# Antibody substitutions at the interface with a DUF2442 protein

The target was a DUF2442 domain-containing protein from Gammaproteobacteria.

Target sequence: MTLPKVSTVIAKPGYILVLKFTDGKTGEVCIAESLHGPLFEPLRKPENFLLAAVDDFGAVYWPLPECNHTPDYAPDALYRMLG

Starting antibody Fv, numbered sequentially along each chain: VH: QVQLVQSGAEVKKPGASVKVSCKASGYTSSSYRISWVRQAPGQGLEWMGVIYGDGSAEYAQKLQGRVTMTTDTSTSTAYMELRSLRSDDTAVYYCARDTQHSLDVWGQGTTVTVSS VL: DIQMTQSPSSLSASVGDRVTITCRASEDIYYLLSWYQQKPGKAPKLLIYAAARLQTGVPSRFSGSGSGTDFTLTISSLQPEDFATYYCQQNFDGRTFGQGTKLEIK

In silico complex, binder last:
Amino acid sequence: MTLPKVSTVIAKPGYILVLKFTDGKTGEVCIAESLHGPLFEPLRKPENFLLAAVDDFGAVYWPLPECNHTPDYAPDALYRMLG
Amino acid sequence: QVQLVQSGAEVKKPGASVKVSCKASGYTSSSYRISWVRQAPGQGLEWMGVIYGDGSAEYAQKLQGRVTMTTDTSTSTAYMELRSLRSDDTAVYYCARDTQHSLDVWGQGTTVTVSS
Amino acid sequence: DIQMTQSPSSLSASVGDRVTITCRASEDIYYLLSWYQQKPGKAPKLLIYAAARLQTGVPSRFSGSGSGTDFTLTISSLQPEDFATYYCQQNFDGRTFGQGTKLEIK
Repeated sequence: MTLPKVSTVIAKPGYILVLKFTDGKTGEVCIAESLHGPLFEPLRKPENFLLAAVDDFGAVYWPLPECNHTPDYAPDALYRMLG
Repeated sequence: QVQLVQSGAEVKKPGASVKVSCKASGYTSSSYRISWVRQAPGQGLEWMGVIYGDGSAEYAQKLQGRVTMTTDTSTSTAYMELRSLRSDDTAVYYCARDTQHSLDVWGQGTTVTVSS
Repeated sequence: DIQMTQSPSSLSASVGDRVTITCRASEDIYYLLSWYQQKPGKAPKLLIYAAARLQTGVPSRFSGSGSGTDFTLTISSLQPEDFATYYCQQNFDGRTFGQGTKLEIK
């Protein structure tokens, strides 16, 4: 079984990610409960959360222009949240 | 700082192919994506497609079947090949870094002229 | 494909004027809209991304607004260096540019 990969991500208000995976699975997940600690807290600002993008490995990450740290979210975790 | 440097101008006959290169330097992203955009003389910008670091590509529907985009991640170089050239393919061809939210760094452009 | 329609196609204005350019998408693109400035003989330059976020190094007289299908680029006080052609681009599904808006000195 291959690991899931995100193919597209859209950020919505309320810390919601609209996801499509390479296998065609789609859905929305809310990650508000994950937005704590030094790495993820900057994503509580809506202007930062909007920058959700997909890296070359199919993970969701946030390329924040003024931070040295790039928050990311594992695609298998996101896949499981969709059920 | 990221810079994109493209290969030089090309003159081609109808029916030929052209391959333009785009070498990135100063790139430190965990994601490597290059979009290609062309502009015919006196016309607007036309997106052609995007090449991802894993070698997959998405093409504008108008160009599907005539364009191939590739990448060599070991040299940080993207390539765009356009086949079966026609006179209306005469344009400046740009590569640009694609952040998924913008095209934030652009190459200098490559003029391709297609004439008999 | 998602079509992007800009208005107006061309516009004459004076230094100091407030200028507004609009862009309409043929379907909902959320906030996934960017704005570019292009001067003759030059590559385009990114001004605004994610509908309203100012690119680093771009003067604050430029601003973007909108979501869904209707978007606006505003220049609050036009400067001589702002005479150029402006393009919007959707980033939701593929990338599609608007037809451009040429801003000329009056």

All structures and binding outcomes here were predicted by computation, and none came from an assay.

## The first heavy and light loops

Heavy Arg33Gly with light Tyr31Asn was predicted to weaken binding relative to the starting design, the initial incumbent. In CDR-H1, Arg33 had hydrogen-bonded to the backbone of target Val54. In CDR-L1, Tyr31 had packed against target Ala11 and Leu50 and bonded to their backbones. The smaller replacements may have lacked the reach, but the candidate had no reliable pose to confirm this.

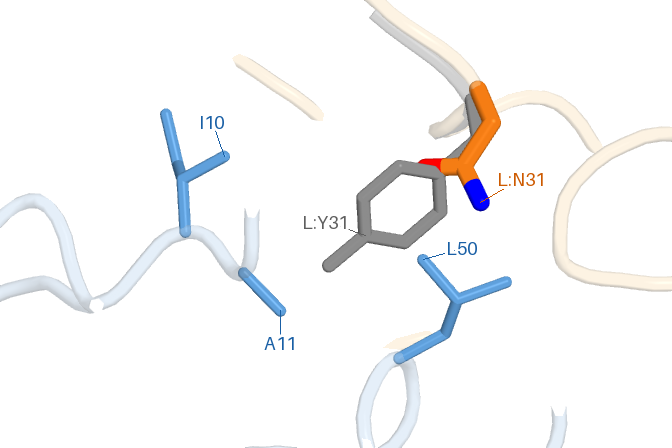
Light Tyr31Asn is overlaid on the earlier pose near target Ile10, Ala11 and Leu50, with the old side chain gray, the new one orange and the target blue. In every panel, a dashed line is a polar contact in that particular model; the discussion ignores those that don't recur across predictions.

The computed effect of heavy Ser30Thr on binding was essentially neutral. Both residues only grazed target Asp55, Asp56 and Tyr61, so the added methyl group apparently had little to engage.

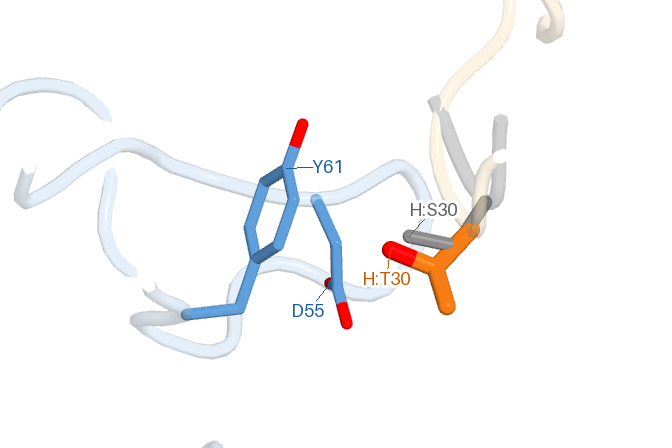
Heavy Ser30Thr is shown with target Asp55 and Tyr61.

Judged against the incumbent, heavy Ser30Thr with light Tyr31Trp conferred greatly diminished predicted binding. No dependable pose emerged. Since Thr30 alone had been tolerated, suspicion fell on tryptophan, which is bulkier than tyrosine and lacks its hydroxyl.

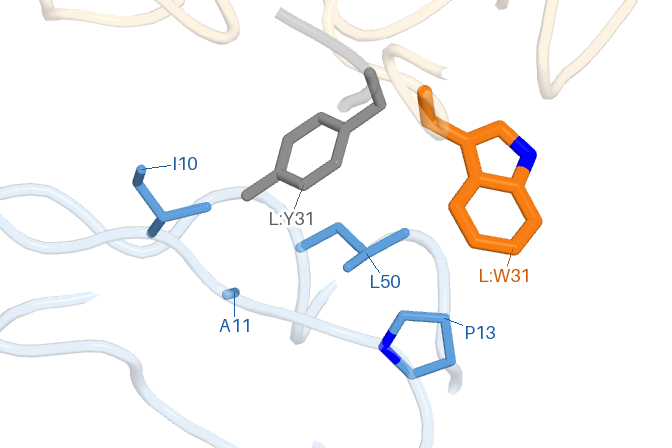
Light Tyr31Trp is shown with target Ile10, Ala11, Pro13 and Leu50.

## Around target Ile10 and Asp56

Modeling suggested that, with light Phe92Tyr, the binder lost affinity. This CDR-L3 phenylalanine had packed against target Ile10. The candidate's placement was uncertain, leaving the cost of the added hydroxyl unexplained.

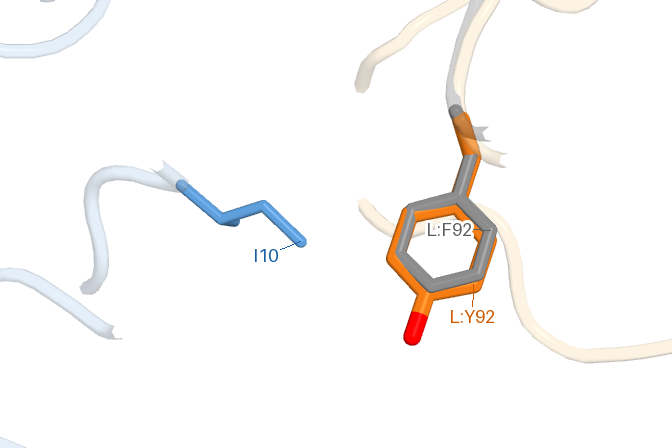
Light Phe92Tyr is overlaid on the earlier pose beside target Ile10.

For heavy Asp54Phe with light Tyr31Trp, the predicted verdict was roughly neutral. Asp54, in CDR-H2, had only brushed target Asp56, whereas phenylalanine packed against target Thr22, Val54, Asp56, Phe57 and Gly58. Trp31 kept the packing on target Leu50 but lost tyrosine's hydrogen bonds. The pose shifted, parting light Tyr30 from target Ile10 and light Tyr49 from target Leu51, so gains and losses may have canceled.

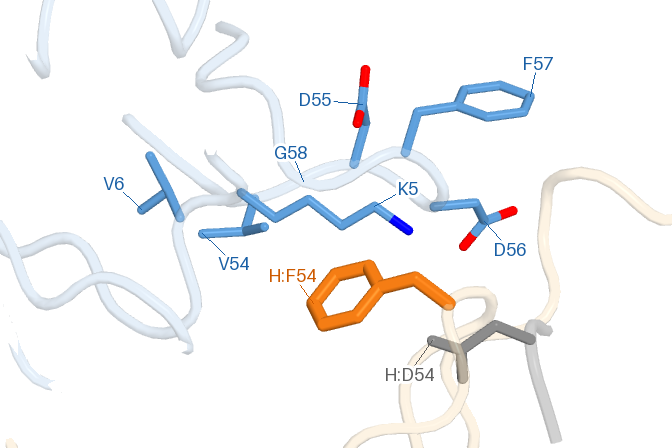
Heavy Asp54Phe is shown with target residues including Val54, Asp56, Phe57 and Gly58.

On its own, light Tyr31Trp pushed predicted binding downward. No trustworthy pose was found, but the isolated substitution suggested that tyrosine's packing and backbone bonds at target Ala11 and Leu50 suited this background better.

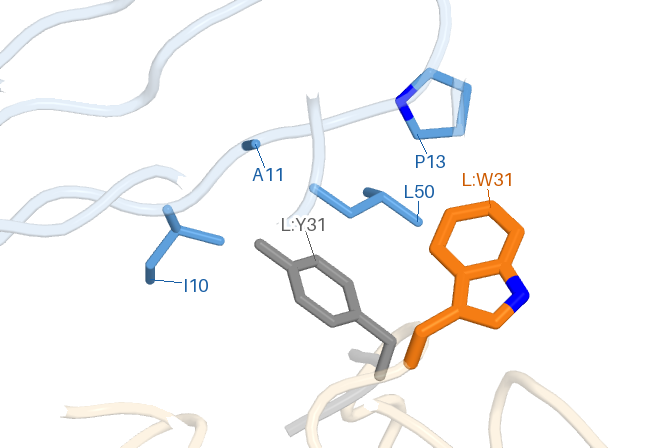
Light Tyr31Trp is shown beside target Ile10, Ala11, Pro13 and Leu50.

## The heavy chain along target Val54 to Tyr61

Heavy Arg33Asp with light Phe92Asp was predicted to weaken binding greatly. The original residues had bonded to target Val54 and packed on target Ile10, respectively. Carboxylates plausibly suited neither the neighborhood of target Asp55 and Asp56 nor the nonpolar isoleucine, although the pose was unresolved and neither substitution was tested alone.

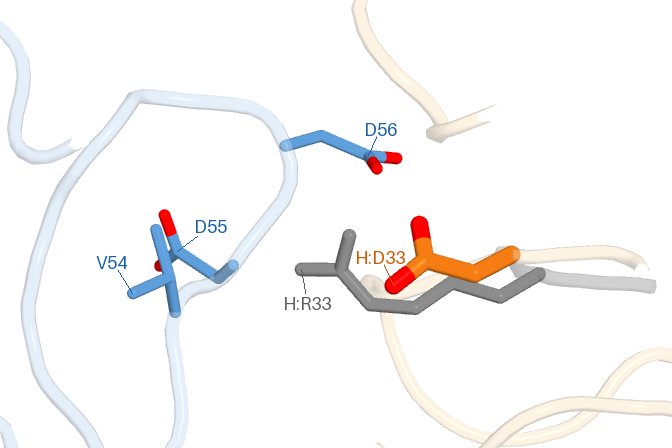
Heavy Arg33Asp is shown with target Val54, Asp55 and Asp56.

The modeled effect of heavy Ser30Lys with heavy Arg33Tyr was about neutral. Lys30 packed against target Tyr61, which serine had only skimmed, and Tyr33 preserved the hydrogen bond to the target Val54 backbone. A positive charge at position 33 therefore seemed dispensable in this pairing.

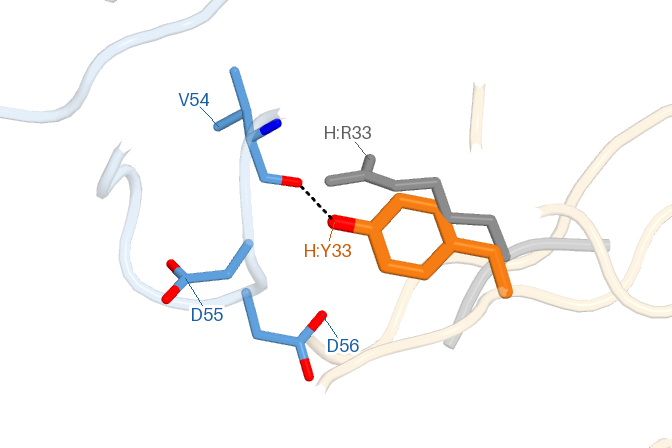
Heavy Arg33Tyr is shown with target Val54, Asp55 and Asp56.

Compared with the incumbent, heavy Tyr52Lys with light Tyr31Trp conferred greatly improved predicted binding, and this candidate became the incumbent. Trp31 traded tyrosine's contacts for packing on target Lys12 and Pro13. Heavy Ser30 gained a backbone-to-backbone bond with target Asp56 and packing on Tyr61, and heavy Ser31 bonded to the target Val54 backbone, while light Arg53 lost its bond to target Asn48.

Because Trp31 alone had been unfavorable, the comparison pointed to Lys52. Neither residue at that CDR-H2 position touched the target steadily, so any benefit was probably indirect, perhaps through loop seating or attraction to the acidic target surface.

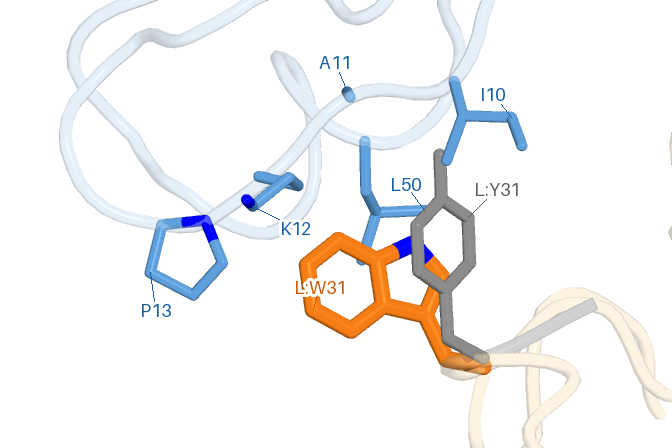
Light Tyr31Trp is shown with target Ile10, Ala11, Lys12, Pro13 and Leu50.

Modeling indicated that heavy Ser31Arg cost the binder affinity. Arginine kept the packing on target Tyr61, added a backbone hydrogen bond there and formed a salt bridge with target Asp72. However, serine's bond to target Val54 disappeared, as did heavy Tyr32's bond to target Asp56 and heavy Ser30's packing on target Tyr61. The new contacts apparently did not repay the disturbance to the loop.

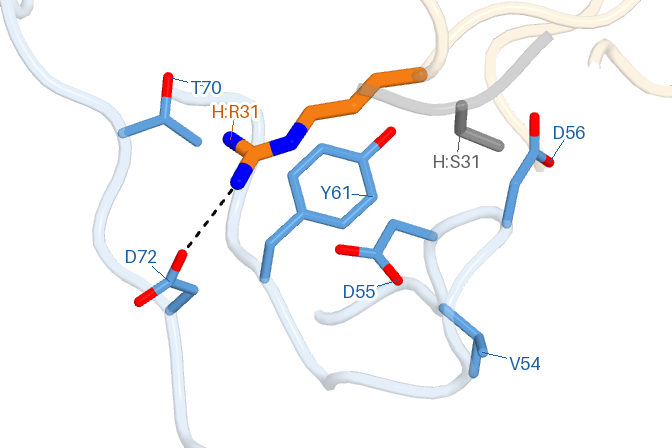
Heavy Ser31Arg is shown with target residues including Val54, Asp56, Tyr61 and Asp72.

For heavy Ser31Tyr with light Leu32His, the computed verdict was approximately neutral. Heavy Tyr31 gave up the bond to target Val54 but packed on target Asp55 and Tyr61 and made a backbone bond to Asp56. Light His32 kept leucine's packing on target Ile10 and added a bond to the Ala11 backbone. Heavy Ser30 and Tyr32 lost their backbone bonds to target Asp56, although Ser30 bonded to it in another way, suggesting an even exchange overall.

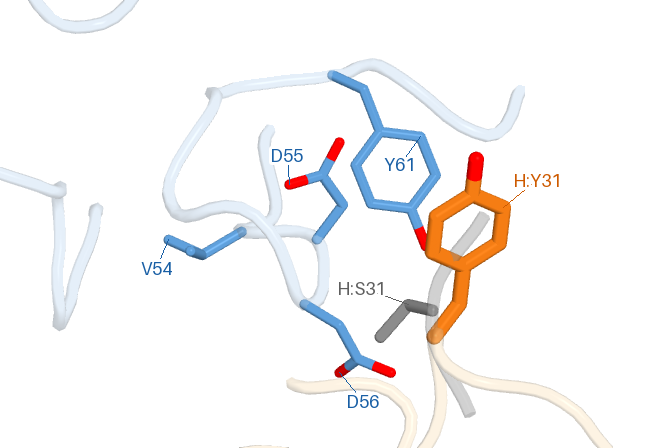
Heavy Ser31Tyr is shown with target Val54, Asp55, Asp56 and Tyr61.

## Around target Glu47 to Ala52

Heavy His101Tyr with light Leu32Phe drove predicted binding sharply downward. His101, in CDR-H3, had packed on target Leu51 and bonded to the Ala52 backbone, while Leu32 had rested against target Ile10. The larger rings may have crowded these sites, but without a credible pose or separate tests, neither could be blamed.

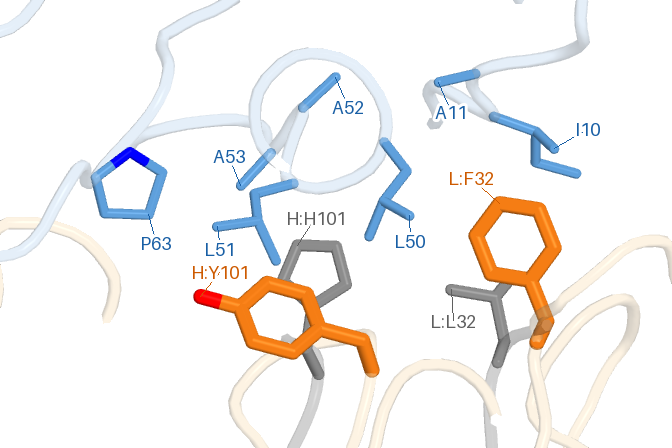
Heavy His101Tyr and light Leu32Phe are shown with target residues including Ile10, Leu51 and Ala52.

Light Ala50Tyr with light Arg53Pro was expected to weaken binding severely. In CDR-L2, Tyr50 packed on target Leu50 and bonded to its backbone, where alanine had made only glancing contact. Pro53, however, lost arginine's bond to the target Glu47 backbone and its packing on target Pro65. Proline cannot donate a hydrogen bond and may have strained the loop, although Tyr50 could also have contributed.

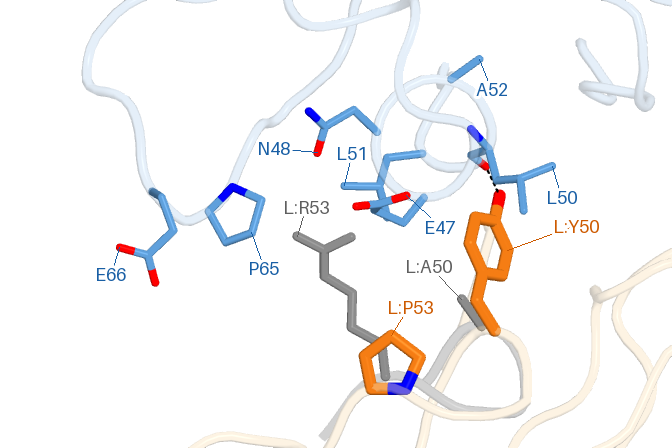
Light Ala50Tyr and Arg53Pro are shown with target residues including Glu47, Leu50 and Pro65.

## The light-chain aromatics and CDR-H2

The predicted effect of light Trp31Tyr with light Phe92Tyr was favorable, making this candidate the incumbent. The restored Tyr31 exchanged packing on target Lys12 and Pro13 for its original packing and backbone bonds at Ala11 and Leu50. Tyr92 packed on target Ile10, as phenylalanine had. The recovered bonds offered a plausible explanation, especially as Tyr92 had been unfavorable in the starting design, but the contributions were not separated here.

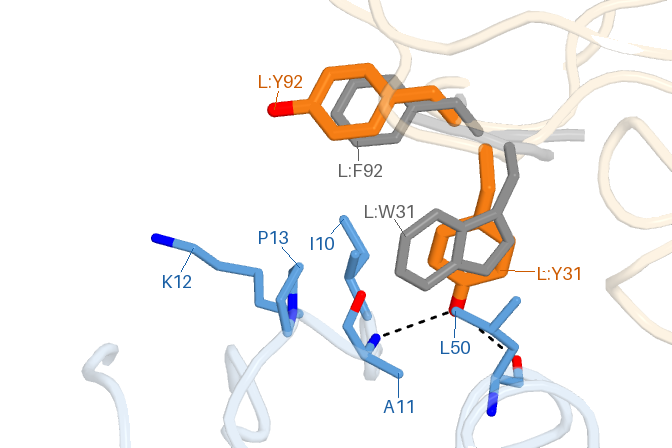
Light Trp31Tyr and Phe92Tyr are shown with target Ile10, Ala11, Lys12, Pro13 and Leu50.

Against this incumbent, heavy Asp54Phe conferred diminished predicted binding. Phenylalanine packed on target Asp56 and Phe57, where aspartate had made no lasting contact. Heavy Ser30 lost its hold on target Asp56 and Tyr61, and heavy Ser31 switched its bond from target Val54 to Asp56, while heavy Arg33 bonded to Val54. As in the earlier Phe54 candidate, new packing seemed to come at the expense of existing contacts.

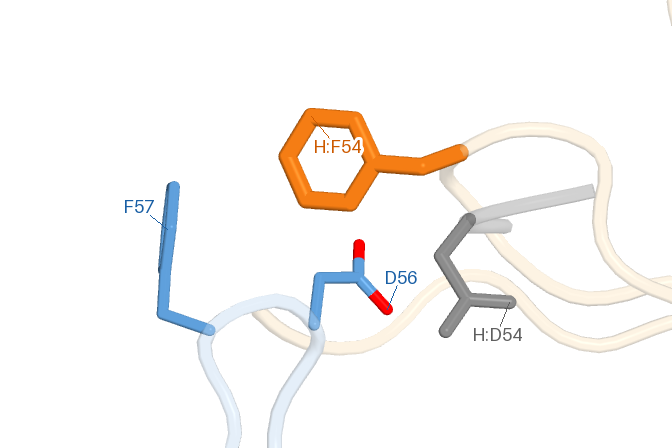
Heavy Asp54Phe is shown with target Asp56 and Phe57.

Modeling suggested that, with light Tyr30Leu, the binder gained affinity, and the candidate replaced the incumbent. Tyrosine had packed on target Ile10, whereas leucine only grazed Ile10 and Lys12. Meanwhile, heavy His101 gained a bond to the target Leu51 backbone. The smaller side chain may have let the antibody settle better, although the local contacts alone did not explain the gain.

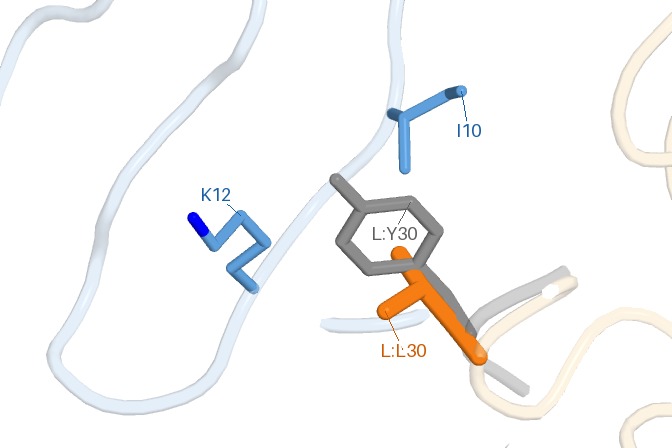
Light Tyr30Leu is shown with target Ile10 and Lys12.

## What the target wants from a binder

The best design carried heavy Tyr52Lys, light Tyr30Leu and light Phe92Tyr. It had a confidently modeled interface and far better predicted binding than the start.

Final sequences: VH: QVQLVQSGAEVKKPGASVKVSCKASGYTSSSYRISWVRQAPGQGLEWMGVIKGDGSAEYAQKLQGRVTMTTDTSTSTAYMELRSLRSDDTAVYYCARDTQHSLDVWGQGTTVTVSS VL: DIQMTQSPSSLSASVGDRVTITCRASEDILYLLSWYQQKPGKAPKLLIYAAARLQTGVPSRFSGSGSGTDFTLTISSLQPEDFATYYCQQNYDGRTFGQGTKLEIK

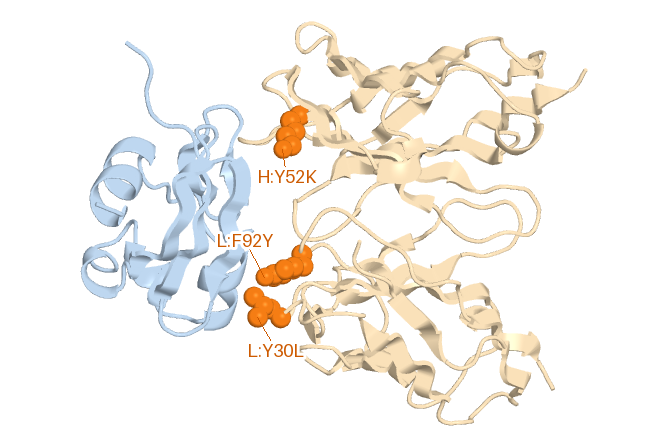
The final complex shows the target in pale blue, the binder in pale orange and the side chains differing from the start as orange spheres.

The predictions favored hydrogen bonds to the target's backbone, supported by nonpolar packing. Small serines at heavy 30 and 31, with heavy Tyr32, held target Val54, Asp56 and Tyr61. Heavy Gln100 and His101 supplied polar groups along target Leu51 to Val54, and lysine at heavy 52 appeared to help without direct contact.

On the light chain, the models favored tyrosine at 31 for target Ala11 and Leu50, and a long hydrogen-bond donor, arginine, at 53 for target Glu47. Target Ile10 was covered by leucine at light 32 and an aromatic ring at 92, while leucine was preferred to tyrosine at light 30.

The predictions argued against arginine at heavy 31 and phenylalanine at heavy 54, whose new contacts displaced established ones. They also disfavored, though only as pairs, aspartates at heavy 33 and light 92, larger rings at heavy 101 and light 32, and tyrosine at light 50 with proline at light 53.